Student: A lone tryptophan sits in the strands that form this binding site. The target is an RNA-binding S4 domain-containing protein from Metamycoplasmataceae: MTILIKGEFLTIGQLIKKIKLIDSGGQIKQFMQSHQVKINGKLINTRNTKVRVGDTIWIDDQLYTIKAQNNEE

The starting design is an 89-residue minibinder: NEEEEEMSEAAVKELKELGEDGDYIALILKNMKGGTRKEQIMVLKFIVKSYKDIDPKVLEEMIIYILRQHGIGSPSLLKEVKKIIKEAQ

The two are predicted to dock like this:
């Protein structure tokens, strides 16, 4: 799944909420404890980790990629 | 032309024409280095699916070149690249 961002980054917590894996930010700590989240092959456990264009993110064996949102489209 | 270590002129031209998308492909391939083989295969399938308009032989050459530049072009992974591209046709 490709995720378009307008800024330079999202936090992984913002990403998980954006793709609706949780309903609210209050659920992110429990989500991170009960699911495997990898960024560029490295397991991470904090919701404030930044993700940028070109990062590969795996959540429960699903691939998510970050691409810049292009204004001309 | 028989040297497997360099890209053909067609692949170099396509990479230049891609511009920012070429940089994006290279960055994603670099960043998969830390992944398991299964995760790396998922990234390769994503790239091949996303760039179906590129000549399959050209795309194969670009991917293999980039993987070798980052030290992750093992023979077994390169076989997976070829398999993925063949299956996408």
């Amino acid at each position: 799944m490709t995720i378009l961002i307008k800024g330079e980054f999202l936090t992984i917590g913002q990403l998980i909420k954006k793709i609706k894996l949780i309903d609210s930010g209050g659920q992110i700590k429990q989500f991170m404890q009960s699911h495997q989240v990898k960024i560029n092959g490295k397991l991470i456990n904090t919701r404030n980790t930044k993700v940028r264009v070109g990062d590969t993110i795996w959540i429960d064996d699903q691939l998510y990629t970050i691409k810049a949102q292009n204004n001309e489209e | 032309n028989e040297e497997e270590e360099e890209m053909s002129e067609a692949a170099v031209k396509e990479l230049k024409e891609l511009g920012e998308d070429g940089d994006y492909i290279a960055l994603i391939l670099k960043n998969m280095k830390g992944g398991t083989r299964k995760e790396q295969i998922m990234v390769l399938k994503f790239i091949v699916k996303s760039y179906k308009d590129i000549d399959p032989k050209v795309l194969e050459e670009m991917i293999i070149y980039i993987l070798r530049q980052h030290g992750i072009g093992s023979p077994s992974l390169l076989k997976e690249v070829k398999k993925i591209i063949k299956e996408a046709q």

How do they meet?

Tutor: That tryptophan, Trp58, touches Glu39, Met42 and Val43 on the binder's helix 3, while helix 2 lies across target Gly54, Thr65 and Lys67. Every structure and binding effect here comes from computation, not experiment. Each round alters the best design so far, the template, and is compared with it.

Student: How does a variant with N31H and F46Y bind?

Tutor: It is predicted to bind more weakly than the template. In binder helix 2, His31 keeps the asparagine's contacts with target Asn40 and the Gly54 backbone. In helix 3, Tyr46 still rests on target Leu63 and Thr65, adding hydrogen bonds to Thr2 and Thr65. Binder Tyr24 loses target Val53, but the contacts don't clearly explain the decline. Neither substitution is kept.

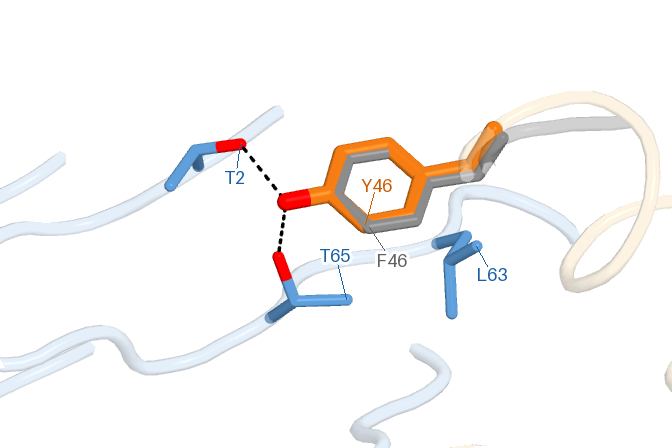
F46Y beside target Thr2, Leu63 and Thr65, with the old side chain gray, the new one orange and target residues blue. These views use one predicted model apiece and draw its polar contacts as dashes; some don't hold up in repeat predictions, and the text doesn't count them.

Student: Are Y24Q, T36K and V43F good or bad news?

Tutor: Bad: predicted binding suffers greatly. In the template, Tyr24 lies against target Val53, Gly54, Ile66 and Lys67, loop residue Thr36 grazes target Lys38, and Val43 sits on target Thr56, Trp58 and Leu63. The variant can't be placed reliably, so blaming a lost ring at 24 or crowding at 43 is guesswork.

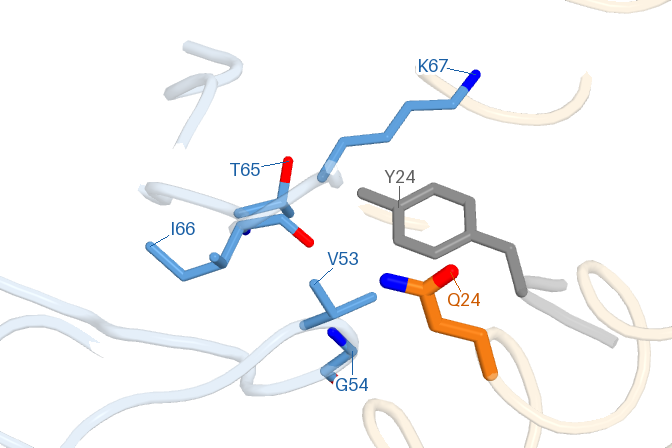
Y24Q, overlaid on the template's pose, near target Val53, Thr65, Ile66 and Lys67.

Student: Say we put in D21E and E39A. Gain, loss or no real change?

Tutor: A large predicted loss. Binder Asp21, in helix 2, forms a salt bridge with target Lys67, while binder Glu39 pairs with target Lys38 and leans on Trp58. Alanine has neither that charge nor that reach, which may matter, but there is again no trustworthy pose to inspect.

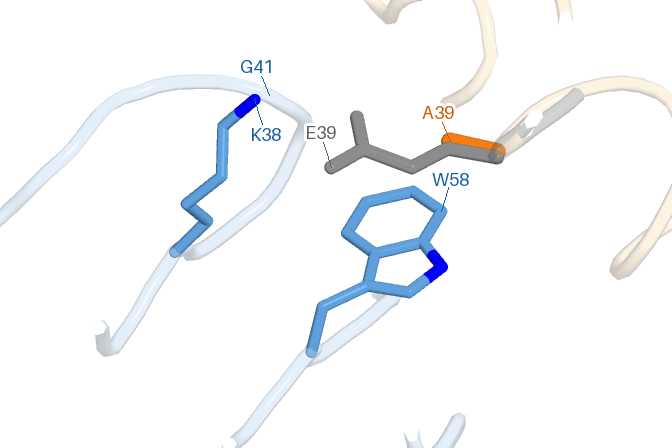
E39A, overlaid on the template's pose, near target Lys38, Gly41 and Trp58.

Student: Is binding preserved, improved or reduced following G35L?

Tutor: Improved, in the prediction. Gly35, in the binder loop between helices 2 and 3, only brushes target Gly41. Leucine reaches target Asn40 and Trp58, probably covering surface that glycine leaves exposed. Some helix 2 contacts shift too, with binder Leu27 moving from target Gly54 to Val53. This variant becomes the template.

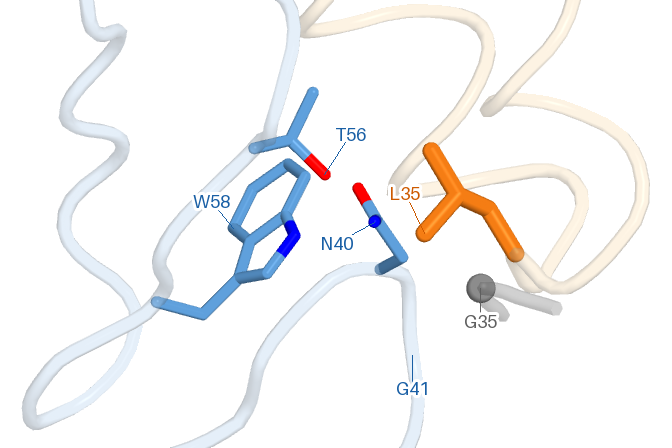
G35L beside target Asn40, Gly41, Thr56 and Trp58.

Student: How does binding compare with I28V and F46Y added?

Tutor: The variant is expected to bind about as the template does. Shortening binder Ile28, in helix 2, keeps target Gly54 but gives up Thr65. Binder Tyr46 again hydrogen-bonds to target Thr2 and Thr65, this time losing Leu63. The effects may be small or may cancel, and the template stands.

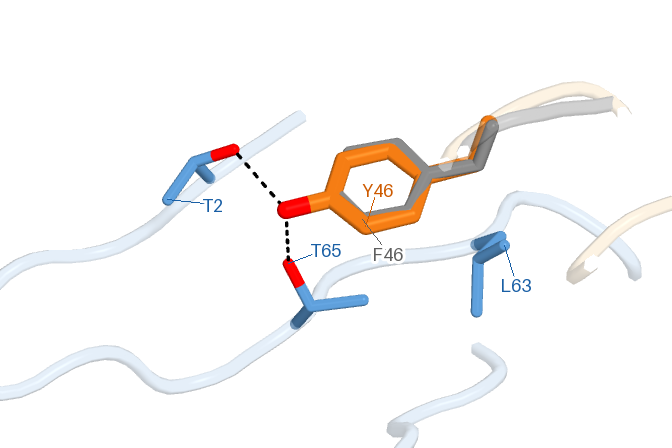
F46Y beside target Thr2, Leu63 and Thr65.

Student: What's the news for F46H with S50E?

Tutor: Good: predicted binding rises. Binder His46 keeps the phenylalanine's packing against target Leu63 and Thr65, adds Met1, and hydrogen-bonds to Thr2 and Thr65. A helical turn away, binder Ser50 has no lasting contact, whereas glutamate hydrogen-bonds to target Thr2 and forms a salt bridge with Lys67. Polar side chains plausibly suit this patch of hydroxyls and positive charge, though the credit can't be divided. Both enter the template.

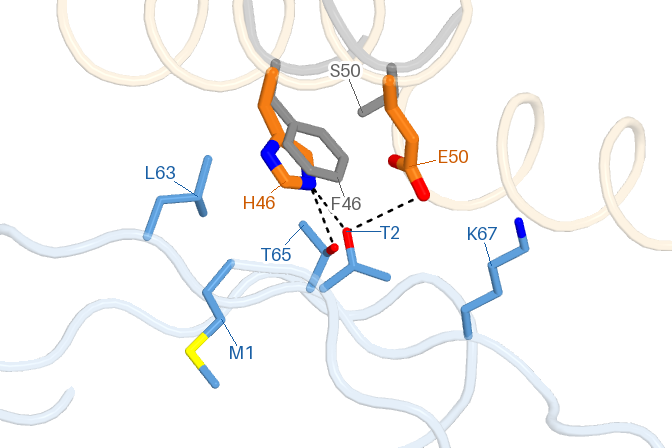
F46H and S50E beside target Met1, Thr2, Leu63, Thr65 and Lys67.

Student: Suppose we add E20I, I41V and M42K. Gain, loss or neither?

Tutor: A modelled loss. Binder position 20 gives up a faint touch on target Ala68, and binder position 41 has no stable contact either way. Binder Met42 rests on target Leu63, whereas lysine lies on Trp58. Binder Asp21 and Tyr51 also lose their links to target Lys67. A charge may sit poorly on that hydrophobic patch, but this round doesn't isolate it.

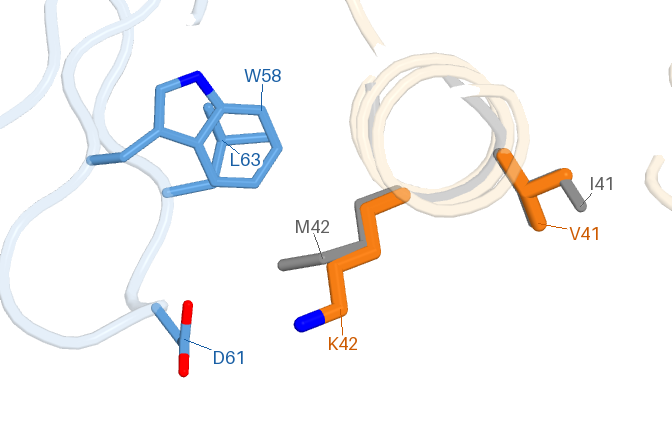
M42K and I41V with target Trp58, Asp61 and Leu63.

Student: Do Y24F and E39D preserve, improve or reduce binding?

Tutor: They sharply reduce predicted binding. Binder Phe24 stays against target Thr65, Ile66 and Lys67, but loses Val53 and has no hydroxyl to bond with Thr65. Binder Asp39 retains the glutamate's contacts with target Lys38 and Trp58, while binder Glu50 loses its salt bridge. The missing hydroxyl is a reasonable suspect, although the shorter acid could contribute.

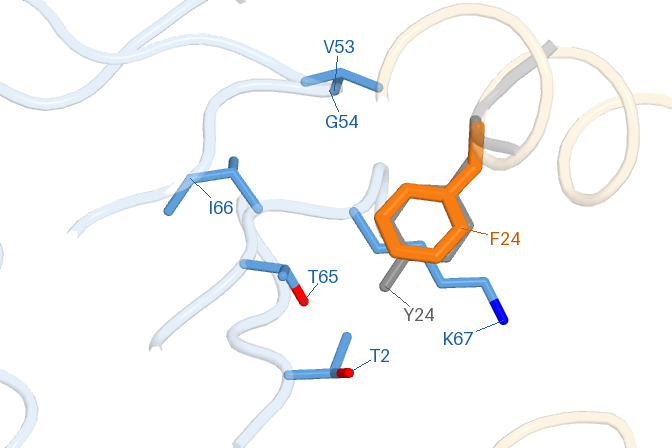
Y24F beside target Val53, Thr65, Ile66 and Lys67.

Student: Describe how the variant with V43N and H46L binds.

Tutor: Far more weakly than the template, by the computation. Binder Val43 touches target Trp58 and Leu63, but asparagine keeps only Leu63. Leucine at binder position 46 touches only target Thr65 and cannot make the histidine's hydrogen bonds. The chemistry seems reversed: a polar group faces the hydrophobic patch, and a hydrocarbon faces the threonines.

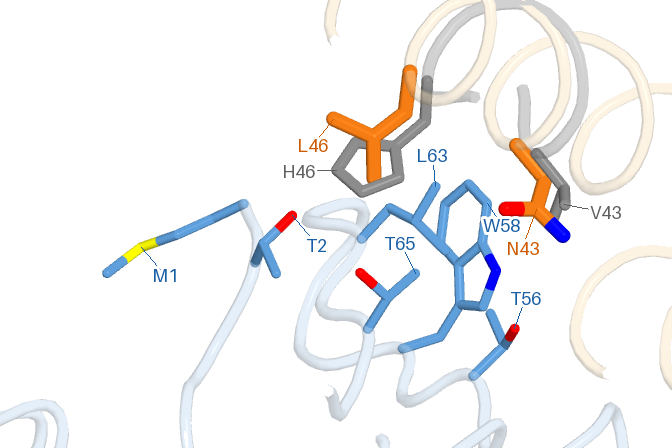
H46L and V43N beside target Thr2, Trp58, Leu63 and Thr65.

Student: Is Y24W with I28Q welcome or unwelcome news?

Tutor: Unwelcome: computed binding falls steeply. Binder Trp24 trades the hydrogen bond to target Thr65 for one to the Ile66 backbone, and stops packing against Val53 and Ile66. Binder Gln28 gains a hydrogen bond to the target's Gly54 backbone but leaves Thr65. The new bonds apparently don't repay what is lost.

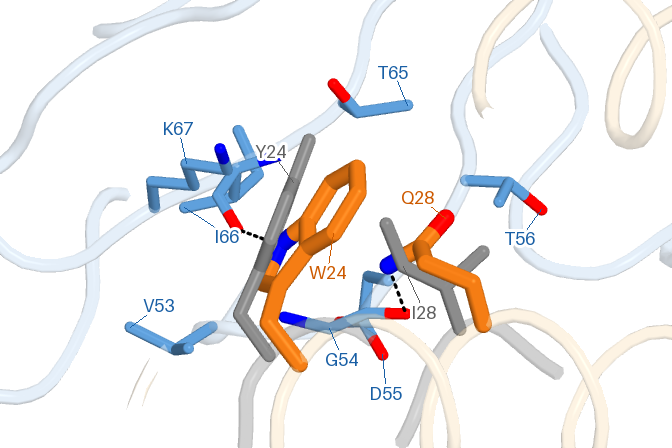
Y24W and I28Q beside target Val53, Gly54, Thr65, Ile66 and Lys67.

Student: Say D21E and Y24E go in. Gain, loss or little change?

Tutor: A predicted loss. Binder Glu21 maintains the aspartate's salt bridge to target Lys67. Binder Glu24 still touches target Val53 and Lys67 but lets go of Thr65 and Ile66. Binder Glu50 and Tyr51 also disengage from that lysine, so gathering more acid around it may simply create competition.

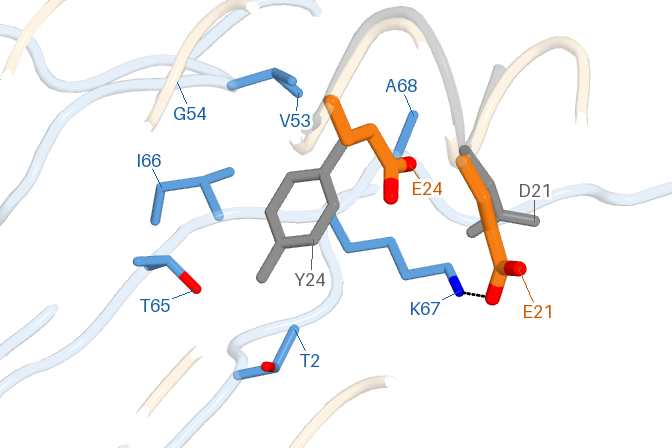
Y24E and D21E beside target Val53, Thr65, Ile66 and Lys67.

Student: After Y24Q and L35N, is binding preserved, improved or reduced?

Tutor: Greatly reduced, the prediction says. Binder Gln24 finds the backbone of target Ala68 but loses Thr65 and Ile66. Binder Asn35 bonds to the backbone of target Gly41, replacing leucine's packing against Asn40 and Trp58. Both exchange nonpolar surface for an amide, probably a poor trade because water already satisfies amides well.

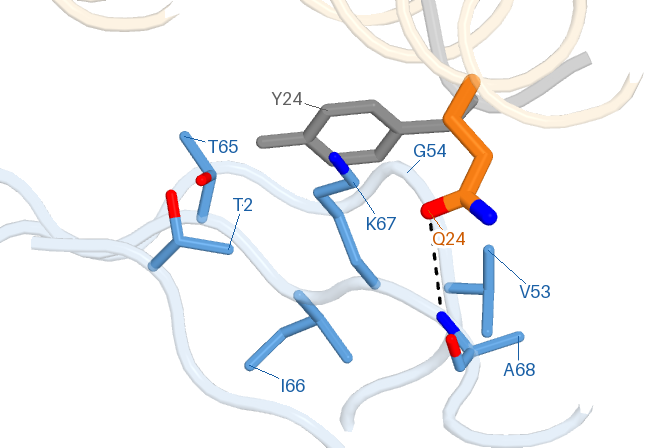
Y24Q beside target Val53, Thr65, Lys67 and Ala68.

Student: How does a variant carrying D21F, Y24W and I28A compare?

Tutor: It is predicted to bind much more weakly. The substitutions remove an acid paired with target Lys67, the hydroxyl bonded to target Thr65, and most of a side chain covering target Gly54. No dependable pose emerges, so the new contacts are unknown.

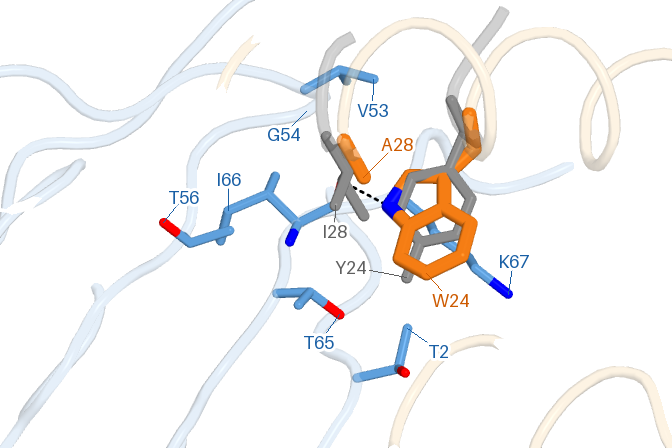
Y24W and I28A, overlaid on the template's pose, near target Gly54, Thr65 and Lys67.

Student: Good news or bad for L27T and I28A?

Tutor: Bad: modelled binding suffers. Binder Leu27 rests on target Val53, whereas threonine meets Gly54 instead. Binder Ala28 scarcely reaches target Gly54 and loses Thr65, and binder Glu50's salt bridge disappears. Target Gly54 has no side chain, so helix 2 probably has to supply the bulk for a close fit.

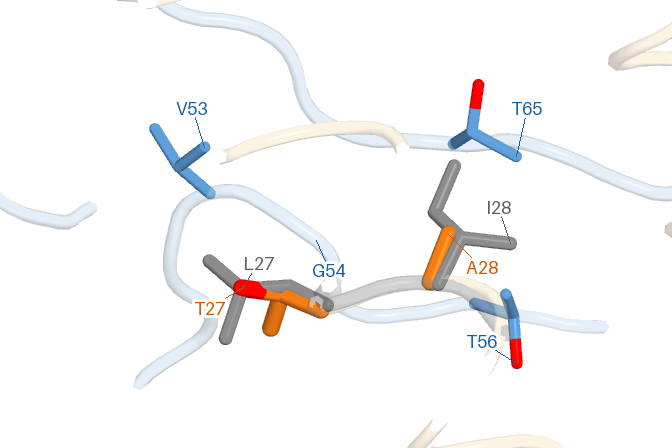
L27T and I28A beside target Val53, Gly54, Thr56 and Thr65.

Student: Suppose we make Y24L alone. Gain, loss or no real change?

Tutor: A computed loss. The binder's tyrosine spans target Val53, Thr65, Ile66 and Lys67, while leucine touches only Lys67. Binder Glu50 and Tyr51 lose their hold on that lysine too. This isolated substitution suggests that hydrophobicity alone can't replace the tyrosine's reach and hydrogen bond.

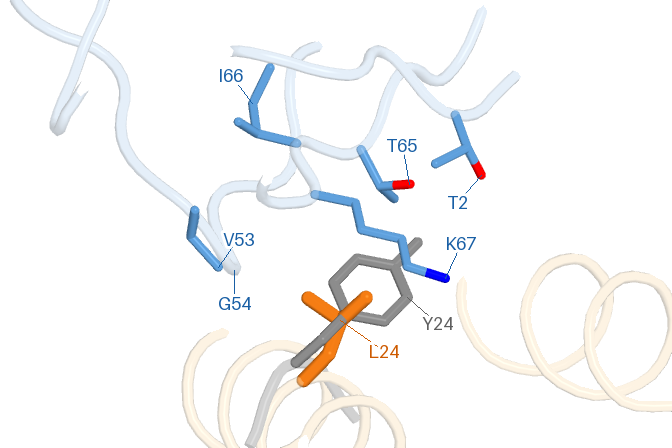
Y24L beside target Val53, Thr65, Ile66 and Lys67.

Student: Is binding preserved, improved or reduced with E17K, I28V and V58I?

Tutor: Improved, according to the prediction. Binder positions 17, in helix 1, and 58, in helix 4, make no sustained target contact before or after. Binder Val28 keeps target Gly54 but drops Thr65, and binder Leu35 loses target Trp58. The contacts don't explain the gain, and no single substitution can claim it. All three join the template.

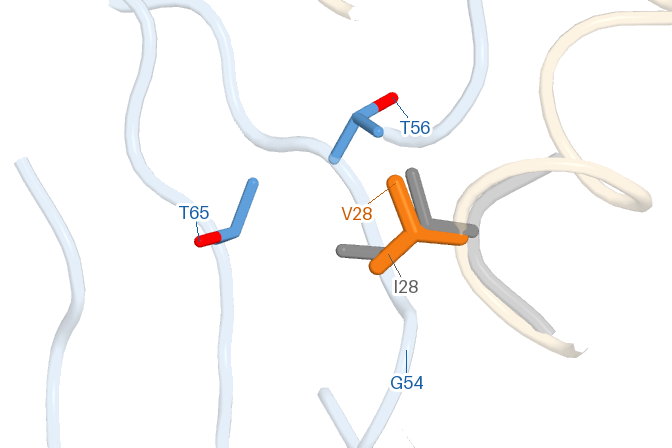
I28V beside target Gly54, Thr56 and Thr65.

Student: Which design comes out best overall?

Tutor: The one carrying E17K, I28V, G35L, F46H, S50E and V58I, which is predicted to bind far better than the start and has a confidently modelled interface: NEEEEEMSEAAVKELKKLGEDGDYIALVLKNMKGLTRKEQIMVLKHIVKEYKDIDPKILEEMIIYILRQHGIGSPSLLKEVKKIIKEAQ

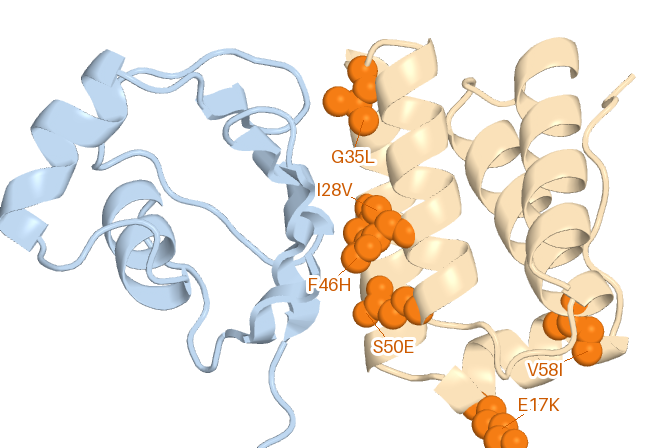
The final complex, with the target pale blue, the binder pale orange and side chains that differ from the start as orange spheres.

Student: So what does this target want from a binder?

Tutor: On helix 2, the predictions favor tyrosine at 24, lying across target Val53, Ile66 and Lys67 and hydrogen-bonding to Thr65. Every variant replacing it fares worse, though only leucine appears alone. They also favor moderate hydrophobic bulk at binder positions 27 and 28, over target Val53 and Gly54, with valine sufficient at 28. Binder Asn31 bonds to that glycine's backbone, and in the loop, Leu35 reaches target Asn40 and outperforms glycine.

On helix 3, the favored design sets nonpolar Met42 and Val43 against the target's Trp58 and Leu63 patch. Binder His46 and Glu50, supported as a pair, offer polar partners to target Thr2, Thr65 and Lys67. Binder Asp21 and Tyr51 also hold that lysine, while binder Glu39 pairs with target Lys38.

The predictions argue against stripping those acids, shrinking 27 and 28 together, or putting polar side chains at 35, 42 and 43, although these warnings rest on combined substitutions. An added hydrogen bond looks most useful when the packing around it survives.